Side-chain replacements in a minibinder against an L,D-transpeptidase

The target is an L,D-transpeptidase from Negativicutes.

Target sequence: MHGSIIQKQSTVCEPVYAQTAAVHGHQDWGTTYIEVSLKDQQLWLYKDGQCLLQSYLVSGNPTRKHGTPKGIYGLTYKTRNATLSGQGYDSKVKYWMPFNCNVGLHDAPWRSSFGGQIYKSNGSHGCLNLPPANAAKIYKNVDKNTPVIIY

Starting binder sequence: YEDYSPKVIAKYFRRFAKMQKQHQKNMKRLKKAGDEAGMAAAEALFKQQLRELFESFERDNRREMRRERRRQ

All structures and effects on binding here are a prediction model's estimates, not measurements.

The first mutant is Ile9Trp + Arg14Gln, in the binder's first helix. Ile9 rests against target Tyr151, and Arg14 grazes target His24. With these replacements, the binder's predicted hold loosens sharply. No reliable pose emerges. Tryptophan may be too bulky beside Tyr151, but either change could be responsible. The starting design remains the reference.

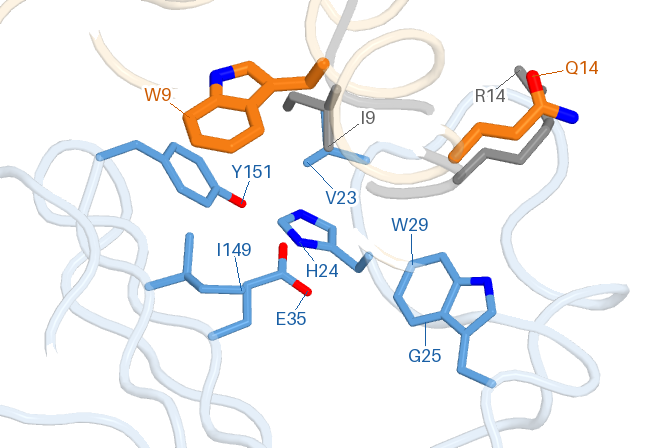
Ile9Trp + Arg14Gln near target His24, Trp29 and Tyr151, with old side chains gray, new ones orange and target residues blue. Only one of the repeated predictions is pictured each time, with dashes for its possible hydrogen bonds; the text goes by what most predictions agree on, which may be fewer bonds.

Tyr4Leu changes a residue in the binder's opening loop that hydrogen-bonds to target Lys70 and lies against Tyr151. Owing to this replacement, the modelled complex weakens greatly, and its arrangement becomes uncertain. Leucine has neither the hydroxyl nor the flat ring, which probably both serve this site.

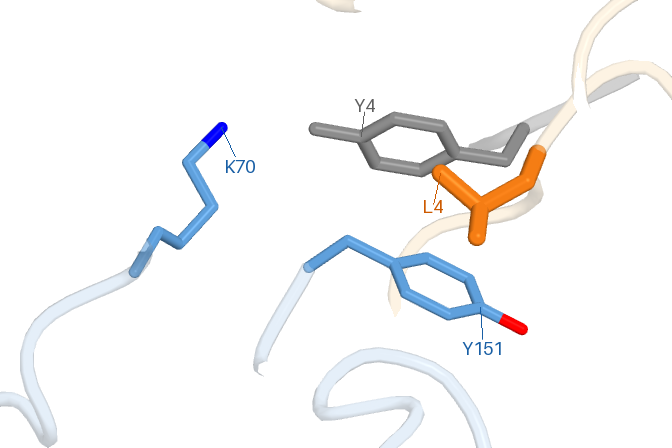
Tyr4Leu laid onto the earlier pose, beside target Lys70 and Tyr151.

Glu58Tyr replaces a second-helix residue that forms a salt bridge with target Lys70. Applied to this binder, it is predicted to be highly detrimental. The model cannot place the mutant reliably. The lost charge may matter in this pose, or the added ring may fit poorly.

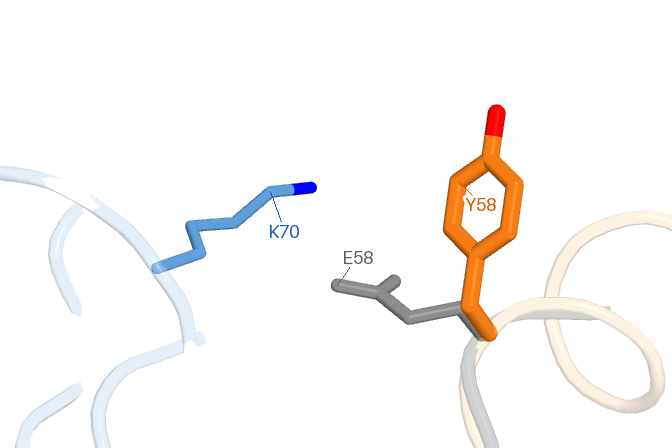
Glu58Tyr laid onto the earlier pose, near target Lys70.

Phe16Leu + His23Phe alters the first helix, where Phe16 touches target Ile72 and Ile149 and His23 has no consistent partner. If both are applied, predicted binding goes up, and this mutant becomes the reference. The pose shifts: Leu16 meets target Pro147 and Ile149, and Phe23 meets Asn145. Binder Glu43 gains a salt bridge to target Lys144 and binder Leu53 reaches Ile72, while the bridge from Glu58 to Lys70 disappears. The smaller leucine and new ring may together allow a better seating.

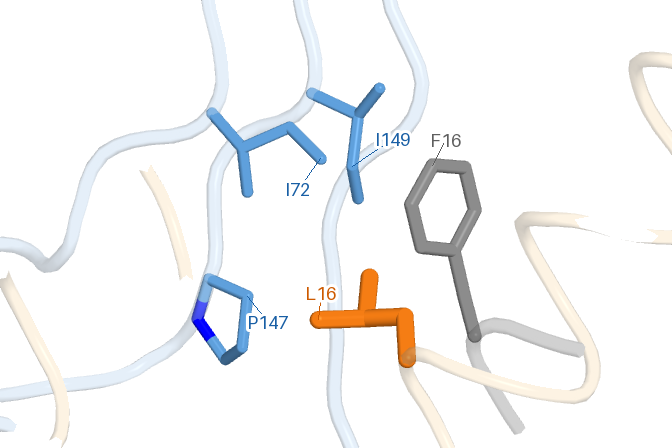
Phe16Leu with target Ile72, Pro147 and Ile149.

In Phe23Tyr + Leu50Phe, the outgoing Phe23 contacts target Asn145, and second-helix Leu50 contacts target Ile72 and Tyr73. From what the model says, the pair likely diminishes binding greatly. Tyr23 finds no stable partner, Phe50 touches target Tyr17 and Ile72, and the shifted binder loses its contact from Leu16 to Pro147. Either enlargement might disturb the seating.

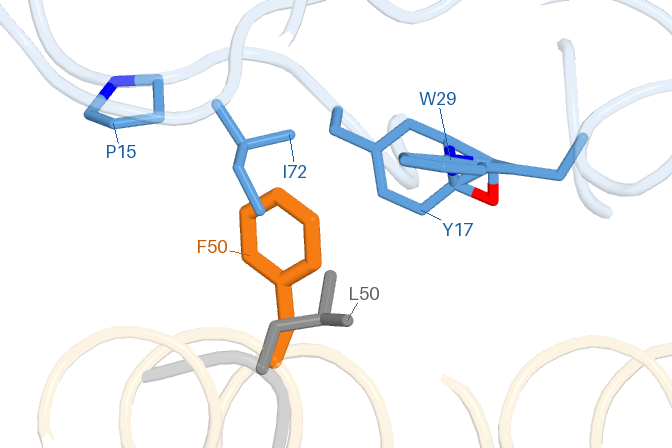
Leu50Phe near target Tyr17 and Ile72, with the old binder laid onto the new pose.

Tyr4Val + Phe54Thr exchanges the ring against target Tyr151 and the second-helix ring lying over target Lys70, Gly71 and Ile72. With this pair, the computed hold on the target loosens drastically. No dependable pose remains. Short, branched side chains probably cannot cover the same surface, though their separate effects are unknown.

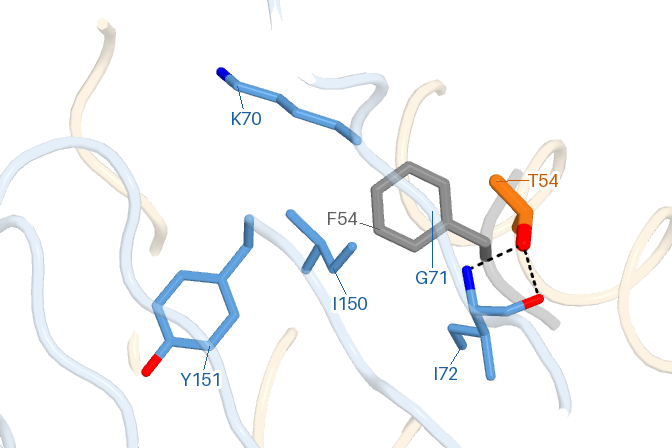
Phe54Thr with target Lys70, Gly71 and Ile72.

Next is Arg14Lys + Phe46Tyr. In the reference, Arg14 leans on target Trp29, and Phe46 of the second helix brushes target Asn145 and Pro147. Owing to these replacements, the complex is expected to weaken severely. Its geometry is unresolved, and the contacts do not explain so large an effect from such conservative changes.

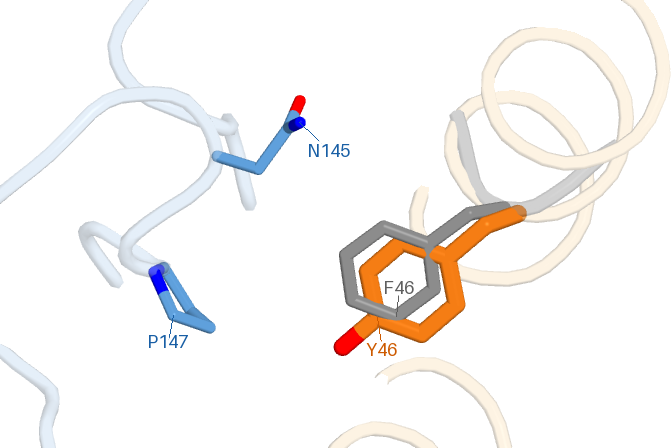
Phe46Tyr laid onto the earlier pose, near target Asn145 and Pro147.

Arg14Trp + Leu50Ile changes the binder's partner for target Trp29 and its leucine against target Ile72 and Tyr73. Applied together, they are predicted to be very harmful to binding. The model settles on no clear pose. Tryptophan's bulk or isoleucine's branching near the helix backbone could be the cause.

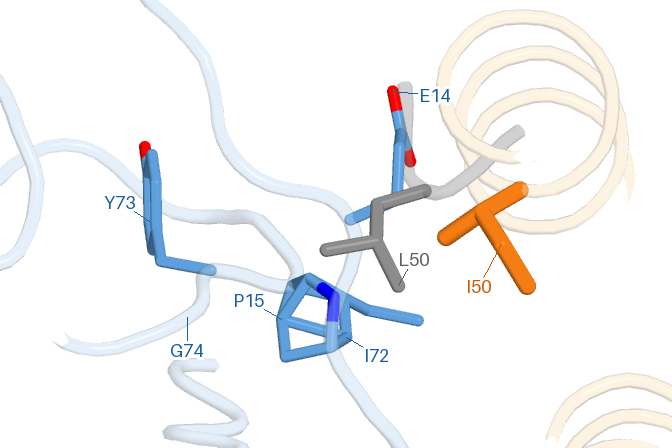
Leu50Ile with target Ile72, Tyr73 and Gly74.

Phe23Thr stands alone, replacing the ring against target Asn145. If it is applied, predicted binding goes down steeply. Thr23 makes no lasting contact, the pose shifts, and binder Leu16 and Gln20 both leave target Pro147. The Glu58 salt bridge returns without rescuing the mutant. Taken with the tyrosine mutant, this suggests that a large, fully nonpolar side chain at 23 helps seat the helix.

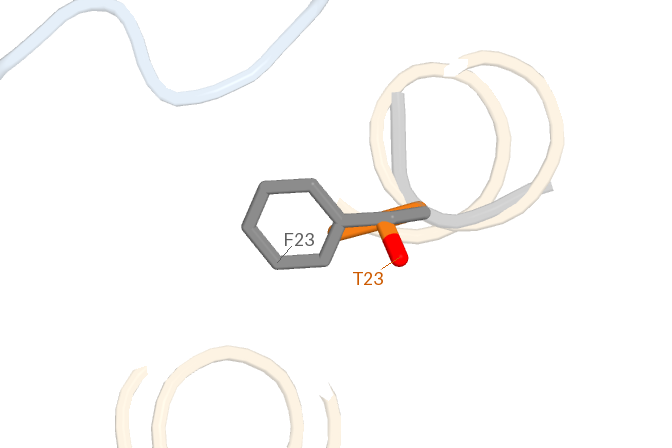
Phe23Thr, with the old binder laid onto the new pose and no target residue close enough to draw.

Asp3Glu + Phe13Asn involves the loop aspartate paired with target Lys39 and the first-helix ring touching target Tyr33, Glu35, Ile149 and Tyr151. According to the model, the combination likely reduces binding a great deal. The binder has no trustworthy placement. A polar amide seems ill suited to this largely hydrophobic patch, although the longer acid may contribute.

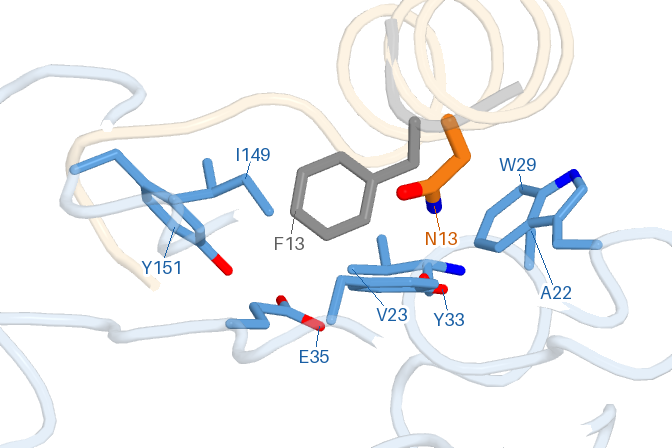
Phe13Asn laid onto the earlier pose, among target Tyr33, Glu35, Ile149 and Tyr151.

In Tyr4Glu + Gln24Asn, Tyr4 starts against target Tyr151, while first-helix Gln24 has no regular target contact. With these replacements, the predicted grip slackens greatly, leaving the pose undetermined. Loss of the ring at 4 is the likelier cause, in line with the leucine and valine mutants.

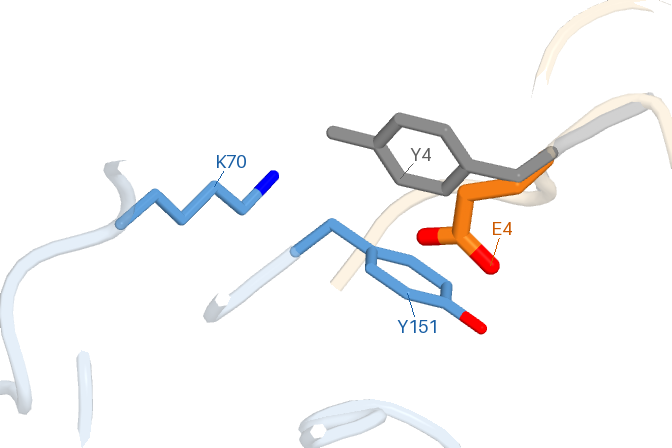
Tyr4Glu laid onto the earlier pose, beside target Lys70 and Tyr151.

Phe13Ile returns to the ring that contacts target Tyr33, Glu35, Ile149 and Tyr151. Owing to this replacement, the modelled complex strengthens greatly, and the mutant becomes the reference. Ile13 keeps only Tyr33 and Ile149. Binder Leu16 gains target Ile72, while binder Lys21 leaves Thr31. Isoleucine, hydrophobic unlike asparagine and smaller than phenylalanine, may let the helix settle more comfortably despite touching less.

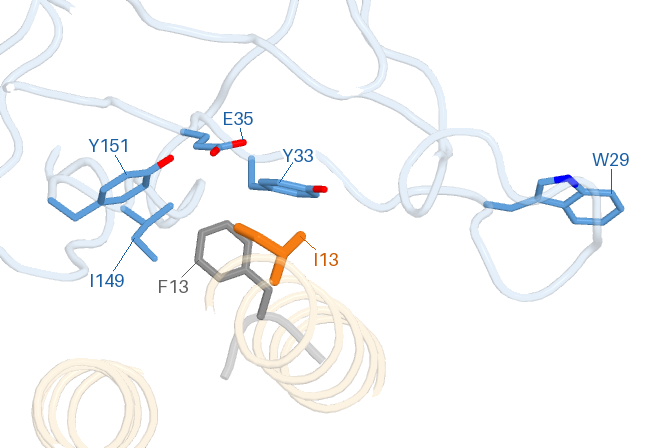
Phe13Ile with target Tyr33, Glu35, Ile149 and Tyr151.

Tyr4Phe + Phe54Tyr removes one hydroxyl and adds another. Tyr4 here hydrogen-bonds to target Lys70 and touches Tyr151, and Phe54 covers target Lys70, Gly71 and Ile72. Applied to this binder, the pair is predicted to be detrimental. Both rings keep their packing partners, but the hydrogen bond is gone. That loss, or a polar group at 54, may be the cost. Retaining the rings may explain why the decline is milder than in the other Tyr4 mutants.

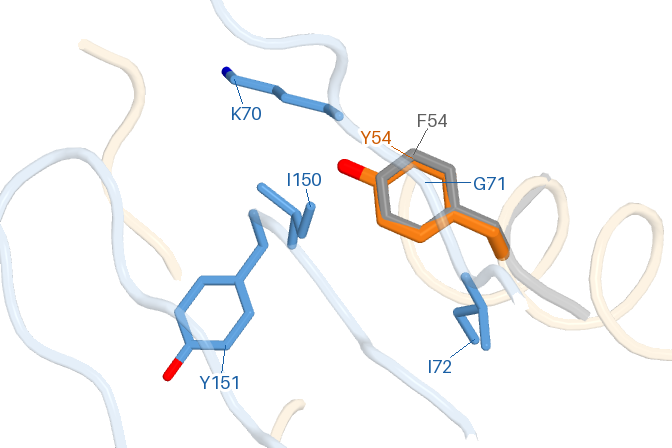
Phe54Tyr with target Lys70, Gly71 and Ile72.

Lys21Gln + Leu53Ser affects both helices. Lys21 forms a salt bridge with target Asp28 and a hydrogen bond to the backbone of Gln27, and Leu53 contacts target Ile72. If both are applied, binding is expected to drop heavily. The binder adopts a different pose, with Gln21 hydrogen-bonded to the backbone of target Thr76 and Ser53 lacking a stable partner. Losing a charge pair and a hydrophobic contact together plausibly undoes the earlier arrangement.

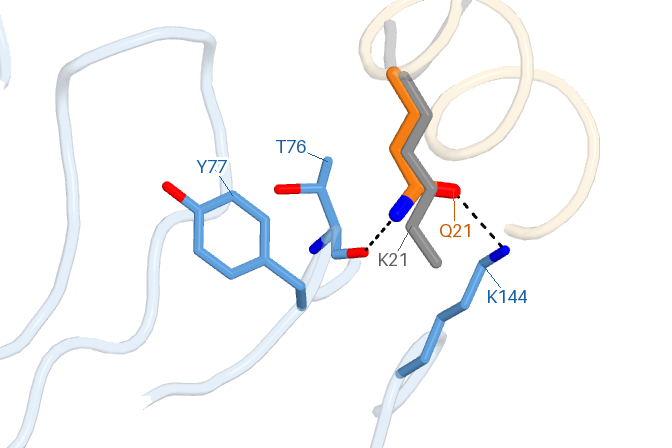
Lys21Gln near target Thr76, Tyr77 and Lys144, with the old binder laid onto the new pose.

In Leu53Ile + Glu58Lys, Leu53 again starts against target Ile72, while Glu58 has no persistent contact in this reference. The model suggests that the pair diminishes binding substantially. Ile53 only skims Ile72, Lys58 finds no partner, and binder Glu2 and Tyr4 lose their polar links to target Lys70. Poorer packing at 53 or a positive charge near Lys70 could account for this.

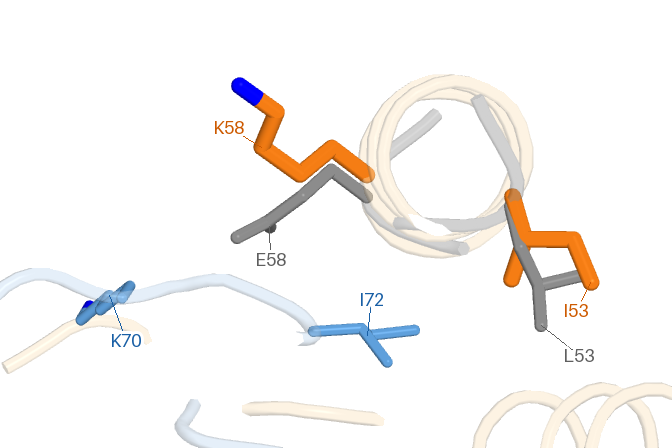
Leu53Ile + Glu58Lys near target Lys70 and Ile72.

Ala17Arg changes a first-helix residue in light contact with target Thr31. With this replacement, the binder's computed hold loosens dramatically. No convincing pose is found. There is probably no room for a long, charged side chain here, so a faint contact need not mean free space.

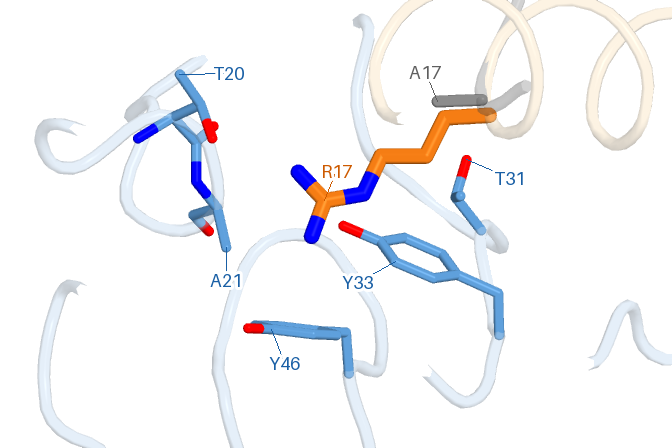
Ala17Arg laid onto the earlier pose, near target Thr31, Tyr33 and Tyr46.

Tyr1Asp + Tyr12Thr replaces the terminal residue, which touches target Leu38, Lys39, Pro62 and Tyr119, and a first-helix residue without a consistent partner. Owing to this pair, the predicted complex strengthens, and the mutant becomes the reference. Asp1 just reaches Tyr119, and Thr12 grazes target Ile72 and Ile149. Binder Lys21 regains Thr31, while Leu16 leaves Ile72. These contacts do not explain the gain, though an acid might suit the neighborhood of target Lys39 and Lys70.

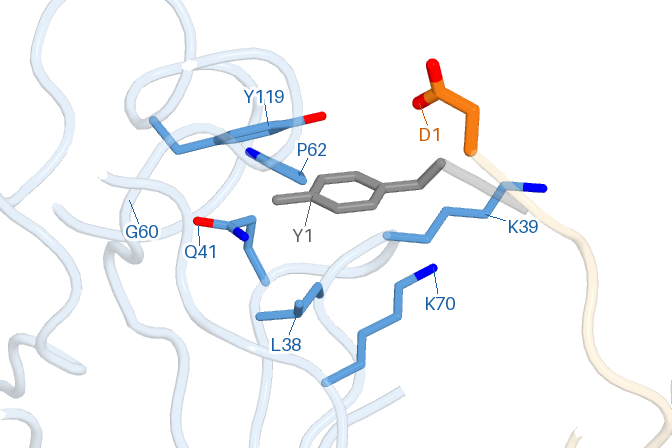
Tyr1Asp with target Leu38, Lys39, Pro62, Lys70 and Tyr119.

The best design overall carries Tyr1Asp + Tyr12Thr + Phe13Ile + Phe16Leu + His23Phe. It is predicted to bind far better than the starting design, with a confidently modelled interface.

Final binder sequence: DEDYSPKVIAKTIRRLAKMQKQFQKNMKRLKKAGDEAGMAAAEALFKQQLRELFESFERDNRREMRRERRRQ

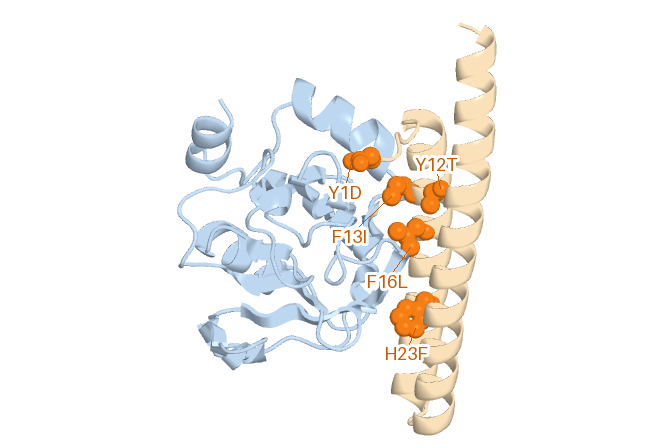
The final complex, with the target pale blue, the binder pale orange and the side chains that differ from the start as orange spheres.

The predictions favor a binder that covers the target's largely hydrophobic surface at Tyr33, Ile72, Pro147, Ile149 and Tyr151 with side chains of well-matched size. Isoleucine at binder position 13 has the clearest individual support, along with phenylalanine at 23 against target Asn145 and tyrosine at 4 against Lys70 and Tyr151. Leu16 by Pro147, Leu50, Leu53 and Phe54 around Ile72, and Ile9 by Tyr151 complete the packing, though these were only changed in pairs, and Phe57, also on Tyr151, was never varied.

Around that surface, the favored design places Asp3 by target Lys39, Glu43 by Lys144, Lys21 by Asp28, and Gln20 against the backbone of Thr32. Position 17 appears to need a small residue, while 1 and 12 can do without their rings.

The predictions argue against removing the ring at 4 or 23, arginine at 17 and tyrosine at 58. Less directly, they disfavor polar residues at 13, 53 and 54, extra bulk at 9 or 50, and replacing Arg14. In these models, touching more of the target does not by itself improve binding.